# Tuning a helical minibinder against elongation factor P

The starting design is a 66-residue minibinder with three helices, two of which lie against a patch of strands and loops on elongation factor P from Mycoplasmatota. All structures and outcomes here come from computer models of the two proteins together, and none has been measured.

Target sequence: MINVNEFKPGITFEDEGNIYVVLTAQHSKQGRGQANVKAKVKNLRTGSTTLKSYTGGDKVQKAHIEKKPMDYLYNDGSNIILMDQESFEQIEIDVKKVEWELNFLTEGMKILVRQYQNEILDIEIPINIELKVINAPDAVKGNTTTNPQKKVIVETGYELEVPMFIKEGETIIVSSETGKYGGKSSK

Starting design: SEEERLREMNMAEIRKLLRIIFRLMRERGLSKRQVTENHKRILHVAKQIPAAEAVEYLRAIVRALQ

In silico complex, binder last:
């Protein structure tokens, strides 16, 4: 059990049959009245963000979230296949649970699988992903901006805007948080 | 400790070899089902022997698939 007065970003807890992580928490106390806690939380099963209000002193069950290191092996069309780095056992995760991450997953990538009581919640991938450009059109002529952009496709099929100097066959850094170009790889 | 370091080296090598084997099976045109089933069989053997022997077992499989 954890007191809601202890809520800080990153705290994970159960409430109303759901598993949440605290994104932000605002604590207030006026005079000699009860404290109030307003928490912006993310539901770890659905990905939805909601605002929850609690009375100070309220208690919720702390959720122990395990992060298991795994290697990404491949996508079979319906599931991604992962291998546990310690046991080497394979697990499958429905691609619908990881649609955003599919844009950045490459074979052999080391990831974390977040689990609660053997239930797979989500995956955590590196923030900066090196991806090879497999399609880069010719530069757009006539643009006078200081840093003109063009759309390219990387090896995962993801499309993003990059500077005009990026060419097919180059490896770039892409943010898995924003999906945006993060620089040219030194490779 | 030297024992811990050696274990970590063997585990890292095992992970590397299993990834290579997985890639080589796909490159040979094995179906996803065949790759998964072969992985299970290989792992079953590898888990029943010491880590250093498992490394040599997996290296032999890599050589056979190349």
């Amino acid at each position: 059990m954890i007191n809601v007065n202890e809520f800080k970003p990153g705290i994970t807890f159960e409430d109303e049959g759901n598993i949440y992580v605290v994104l932000t928490a605002q604590h207030s106390k006026q005079g000699r009245g009860q404290a109030n806690v307003k928490a912006k939380v993310k539901n770890l099963r659905t990905g939805s963000t909601t605002l929850k209000s609690y009375t100070g002193g309220d208690k919720v069950q702390k959720a122990h979230i395990e992060k298991k290191p795994m290697d990404y092996l491949y996508n079979d069309g319906s599931n991604i296949i992962l291998m546990d780095q310690e046991s080497f056992e394979q697990i499958e995760i429905d691609v619908k649970k990881v649609e955003w991450e599919l844009n950045f997953l490459t074979e052999g990538m080391k990831i974390l699988v977040r689990q609660y009581q053997n239930e797979i919640l989500d995956i955590e991938i590196p923030i900066n992903i090196e991806l090879k450009v497999i399609n880069a059109p010719d530069a757009v002529k006539g643009n006078t901006t200081t840093n003109p952009q063009k759309k390219v496709i990387v090896e995962t099929g993801y499309e993003l805007e990059v500077p005009m100097f990026i060419k097919e066959g180059e490896t770039i850094i892409v943010s898995s948080e924003t999906g945006k170009y993060g620089g040219k790889s030194s490779k | 400790s030297e024992e811990e370091r050696l274990r970590e080296m063997n585990m890292a090598e095992i992970r590397k070899l299993l990834r290579i084997i997985f890639r080589l099976m796909r490159e040979r045109g094995l179906s996803k089902r065949q790759v998964t089933e072969n992985h299970k069989r290989i792992l079953h053997v590898a888990k029943q022997i010491p880590a250093a022997e498992a490394v040599e077992y997996l290296r032999a499989i890599v050589r056979a698939l190349q």

From helix 1, the binder's M11, I14, R15 and L18 gather around the target's F88, while R19, F22 and R26 cover the area around target L73 and Y74. Helix 2 places K32 against target D76, and H39, L43 and K47 along the target stretch from S87 to Q90. Throughout, residues numbered above 70 belong to the target, and all mutations are in the binder.

## Trial 1: K32N

K32, on helix 2, rests against the target's loop residue D76. With asparagine in its place, predicted binding is weaker, and the model cannot place the binder reliably. A short polar side chain may be a poor substitute for the packing that lysine's long stem provides.

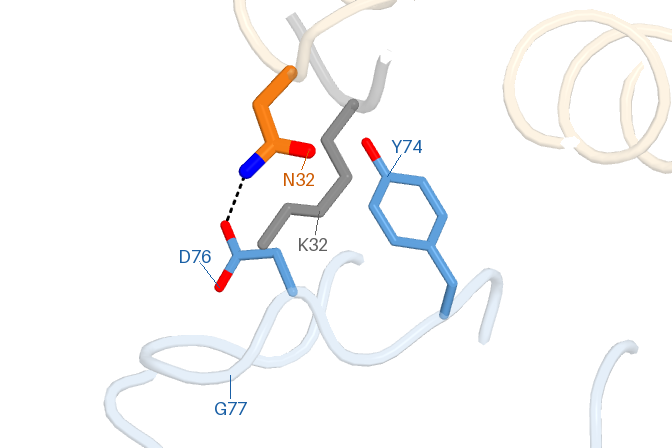
K32N near target Y74, D76 and G77, with the old side chain in gray, the new one in orange and target residues in blue. These views use one predicted model apiece and draw its polar contacts as dashes; the text follows the consensus of the predictions, so the two can differ.

## Trial 2: L43F

Further along helix 2, L43 lies against target F88 and E89. Changing it to phenylalanine has a large negative predicted effect and leaves no trustworthy arrangement to inspect. Both side chains are hydrophobic, so the likely problem is the size and rigidity of the ring.

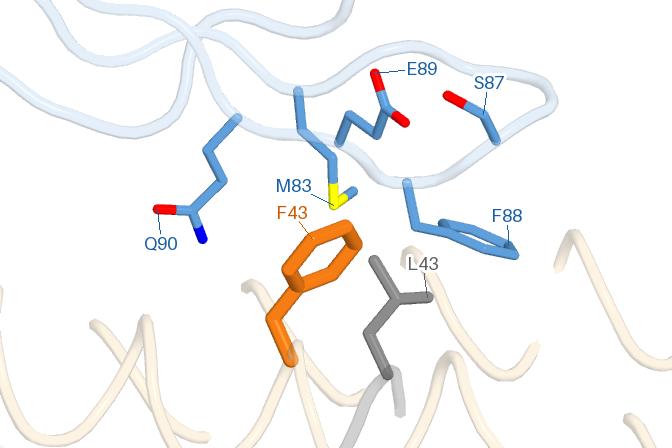
L43F beside target S87, F88 and E89.

## Trial 3: L18D

Aspartate replaces L18, the helix 1 residue nestled against target M83 and F88. Predicted binding is far weaker, and the binder's position becomes uncertain. Burying a charge against two nonpolar side chains is probably costly, since aspartate must shed water without gaining a partner.

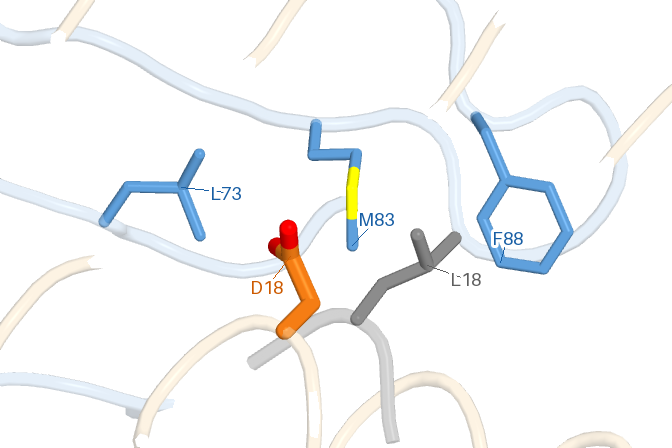
L18D with target L73, M83 and F88.

## Trial 4: F22Y and H39L

F22 on helix 1, which touches target L73, Y74 and Q90, becomes tyrosine. H39 on helix 2, which touches Q90 and hydrogen-bonds to the backbone of F88, becomes leucine. The predicted effect is strongly negative, with no dependable model of the complex. Leucine cannot make that hydrogen bond, and tyrosine's hydroxyl may crowd its neighbors, but the pair does not reveal which matters.

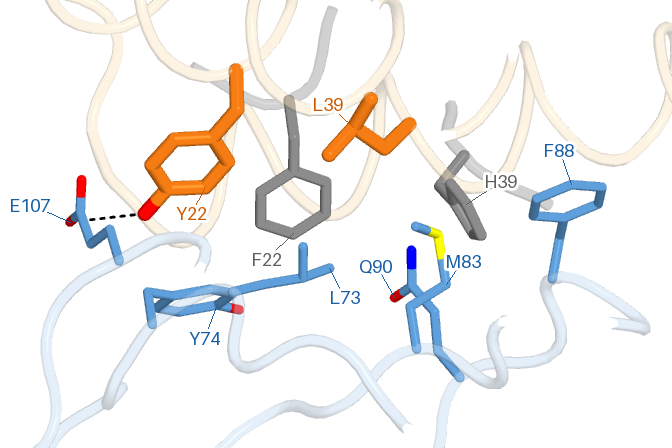
F22Y and H39L among target L73, Y74, F88 and Q90.

## Trial 5: L43Y

This mutation puts tyrosine in place of the leucine that meets target F88 and E89. Predicted binding is much weaker, and again no convincing arrangement emerges. Together with phenylalanine, this suggests that position 43 lacks room for an aromatic ring. The starting sequence remains the working design.

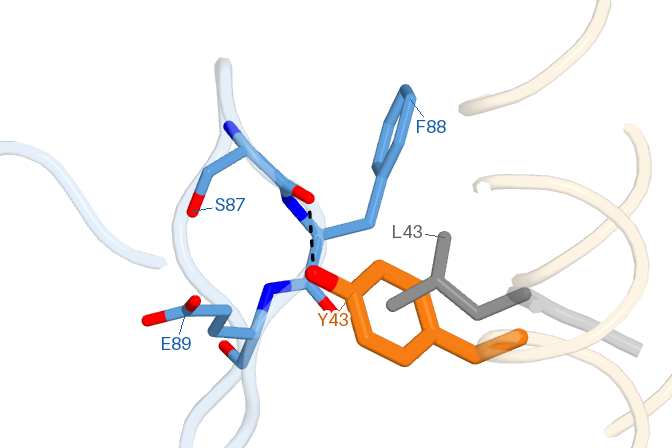
L43Y next to target S87, F88 and E89.

## Trial 6: R19T

On helix 1, R19 forms a salt bridge with target D71 and leans on L73. Substituting threonine makes predicted binding stronger, so R19T enters the working design.

T19 keeps the L73 contact and also touches E107. The binder's R15 takes over the bridge to D71, giving up its hydrogen bond to the Q85 backbone, while R23 gains a bridge to E107. The smaller residue may let the flanking arginines settle more favorably.

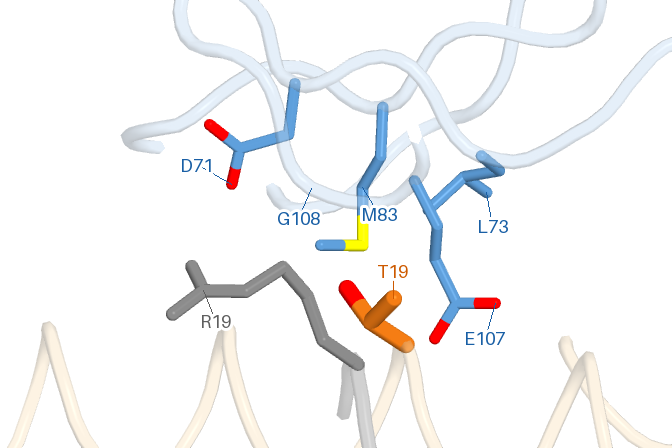
R19T with target D71, L73 and E107.

## Trial 7: R23P and R26K

Two helix 1 arginines change: R23, now paired with target E107, to proline, and R26, resting on Y74, to lysine. Predicted binding is far weaker, the docking is unreliable, and both mutations are dropped. Proline is the natural suspect, since it disrupts helices and cannot form a salt bridge, though neither mutation is tested alone.

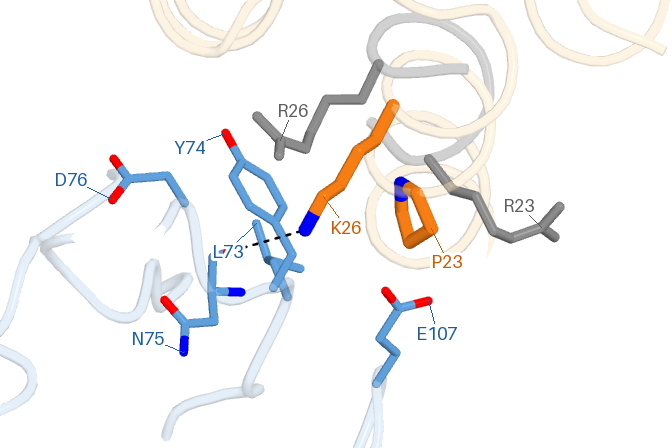
R23P and R26K near target Y74 and E107.

## Trial 8: L43V

In the working design, L43 contacts target F88, and here it becomes valine. The predicted effect is positive, and L43V is carried forward.

V43 still meets F88, while the binder's K47 loses its salt bridge to E89. The contacts alone do not explain the gain, but a tight space that favors a compact side chain would fit all the variants at position 43.

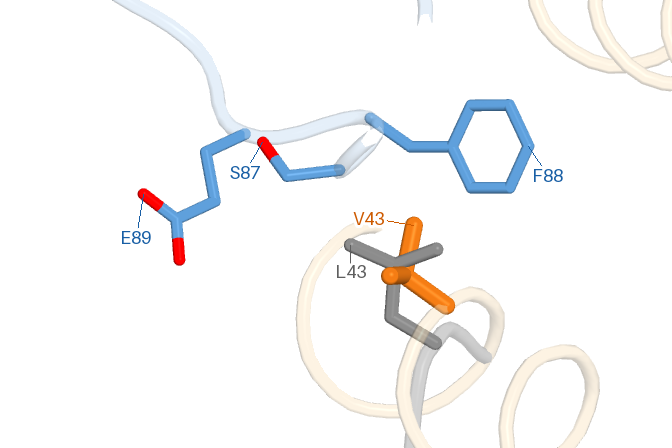
L43V alongside target S87, F88 and E89.

## Trial 9: K47N

K47 on helix 2, currently lying against target F88, is changed to asparagine. Predicted binding is about the same, and lysine stays. N47 only grazes S87 and F88, which suggests that close contact here contributes little.

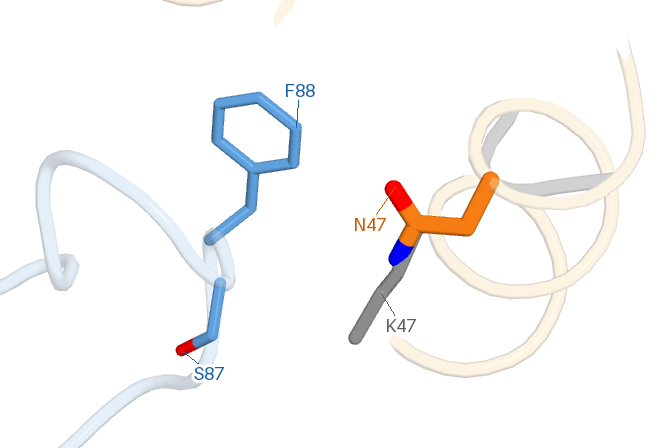
K47N beside target S87 and F88.

## Trial 10: K32Y and H39S

Tyrosine replaces K32, which now forms salt bridges with target D76 and E92. Serine replaces H39, which in this model only brushes M83, F88 and Q90. Together they have a large negative predicted effect and are discarded.

Y32 touches Y74, D76, I81 and E92 and hydrogen-bonds to E92, while S39 hydrogen-bonds to Q90. These plausible contacts do not account for the drop. Tyrosine's bulk or the loss of the histidine ring could be responsible.

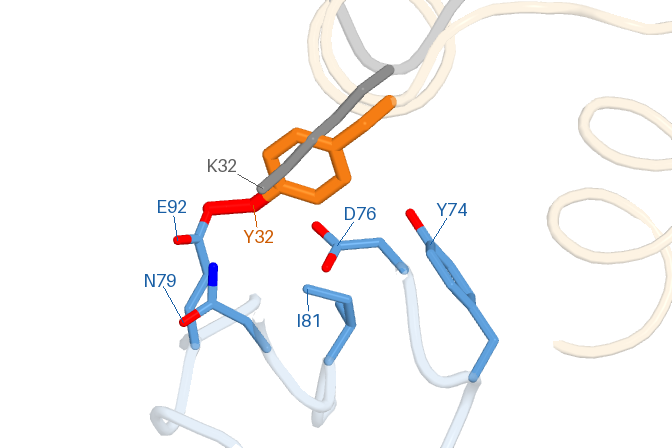
K32Y among target Y74, D76, I81 and E92.

## Trial 11: F22V and A51L

F22, whose ring spans target L73, Y74 and Q90, becomes valine. A51, on helix 3 and without a lasting target contact, becomes leucine. Predicted binding is stronger, and both join the working design.

V22 retains the Y74 contact, and L51 has no steady hold on the target. Elsewhere, binder R7 gains a salt bridge to E86, M11 settles against E86, and R15 trades its D71 bridge for a hydrogen bond to the Q85 backbone. Valine may let helix 1 reseat, or leucine may support the fold, but the credit cannot be divided.

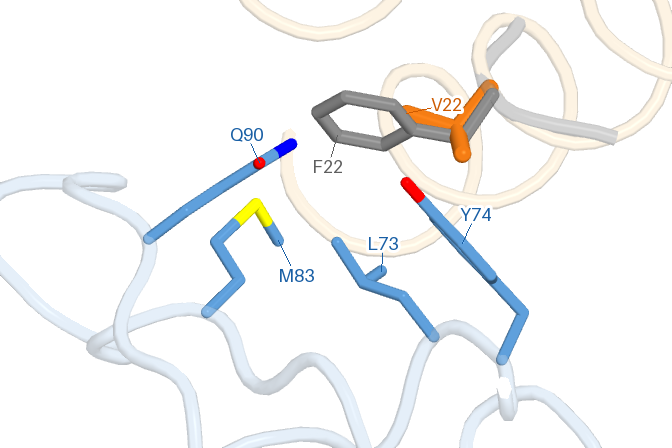
F22V with target L73, Y74 and Q90.

## Trial 12: L18M

Methionine takes the place of L18, still seated against target M83 and F88. The predicted effect is neutral, so leucine remains. M18 keeps the M83 contact but not the one with F88. Its nonpolar character probably explains why it is tolerated where aspartate is not.

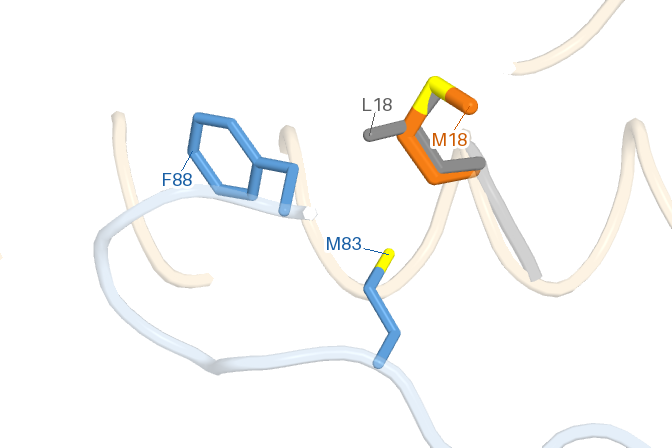
L18M near target M83 and F88.

## Trial 13: K47F

K47 now touches target S87 and hydrogen-bonds to its backbone. Swapping in phenylalanine leaves predicted binding essentially unchanged, and the mutation is not kept. F47 lies against S87 and F88 without the hydrogen bond. Given the asparagine result, this position seems to accept quite different chemistries.

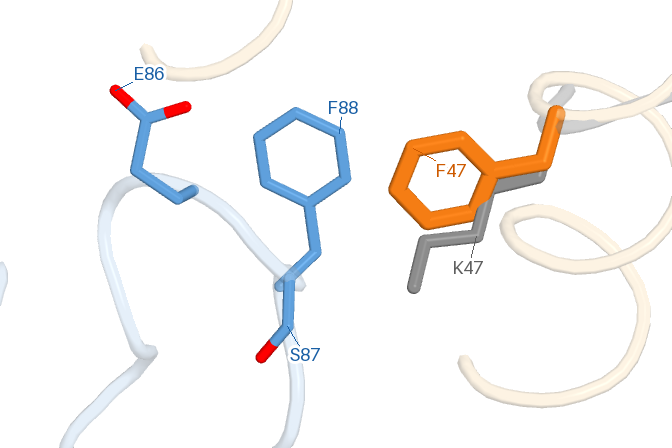
K47F next to target E86, S87 and F88.

## Trial 14: A60G

A60 sits on helix 3 and has no persistent contact with the target. With glycine there, predicted binding holds level, and alanine is retained. G60 does not engage the target either, and any added flexibility apparently matters little to the interface.

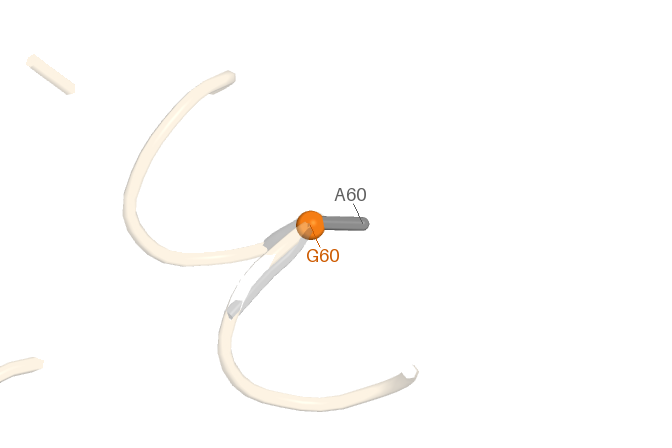
A60G, with no target residue close enough to be drawn.

## Trial 15: V35T

V35 on helix 2, which just skims target Y74, becomes the similarly shaped but more polar threonine. The predicted effect is neutral, and valine stays. T35 is equally marginal against Y74, while binder V22 picks up a contact with L73. Position 35 is probably too peripheral for the hydroxyl to matter.

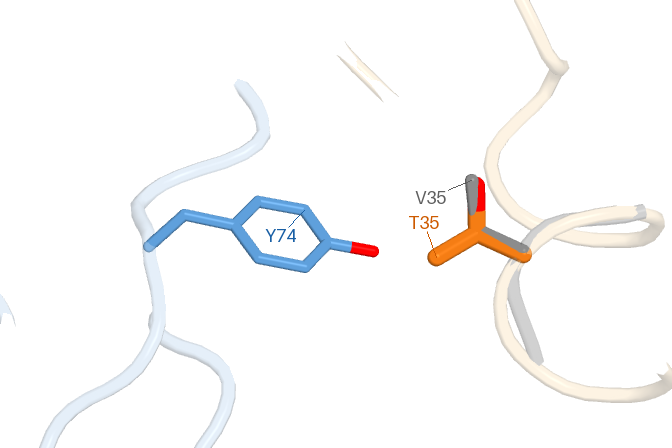
V35T beside target Y74.

## Trial 16: R7K and L18F

On helix 1, lysine replaces R7, the salt-bridge partner of target E86, and phenylalanine replaces L18 against M83 and F88. Predicted binding is about the same, so neither is adopted.

K7 makes no stable target contact. F18 keeps both of leucine's partners, though binder R15 loses touch with F88 and T19 with L73. Unless the mutations offset each other, the R7 bridge is dispensable and position 18 can accommodate a ring.

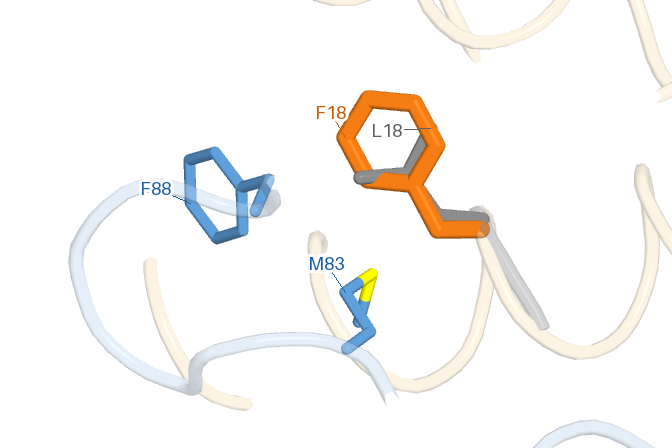
L18F with target M83 and F88.

## Trial 17: R7K and K32I

R7, paired with target E86, again becomes lysine, while K32, bridged to D76 and E92, becomes isoleucine. There is no appreciable change in predicted binding, and the working design stands.

K7 again lacks a steady partner, and I32 rests on D76 with no charge to pair. Set beside the asparagine result, from an earlier design, this hints that aliphatic packing matters more than charge at position 32.

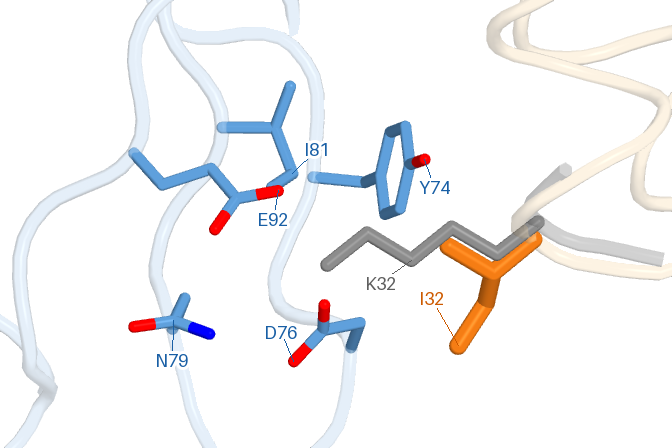
K32I near target Y74, D76, I81 and E92.

## The best design and what the target wants

The best design is the one from trial 11, carrying R19T, F22V, L43V and A51L. Its predicted binding is far stronger than that of the start, and its interface is modeled with confidence.

Final design: SEEERLREMNMAEIRKLLTIIVRLMRERGLSKRQVTENHKRIVHVAKQIPLAEAVEYLRAIVRALQ

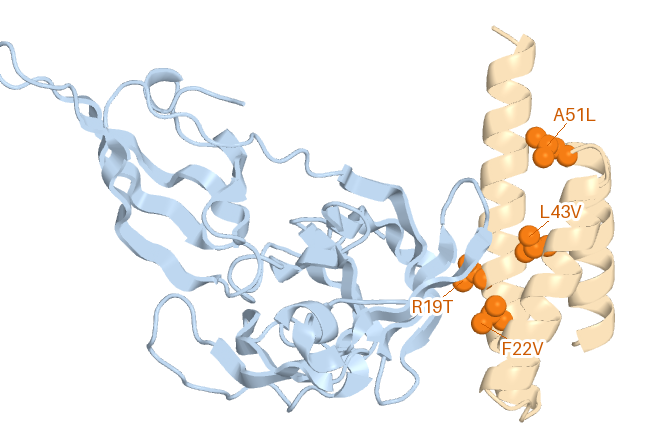
The final complex, with the target in pale blue, the binder in pale orange and side chains that differ from the start as orange spheres.

The predictions favor a hydrophobic cluster around target F88, built from binder M11, I14, L18 and V43. Position 18, which also meets M83, calls for a nonpolar side chain such as leucine or methionine. Position 43 does best with compact valine.

Over target L73 and Y74, the favored design has small branched residues, T19 and V22, although valine is only tested alongside A51L. Nearby, R15 hydrogen-bonds to the Q85 backbone, R23 pairs with E107 and R26 rests on Y74. H39 hydrogen-bonds to Q90 and the F88 backbone and looks worth keeping, since both double mutants that remove it have far weaker predicted binding.

Not every salt bridge appears necessary: those from positions 7 and 32 can go together with little predicted effect when isoleucine occupies 32. Positions 35, 47 and 60 tolerate the substitutions tried. The predictions argue against aspartate at 18, aromatic rings at 43, asparagine at 32 and, less certainly, proline within helix 1.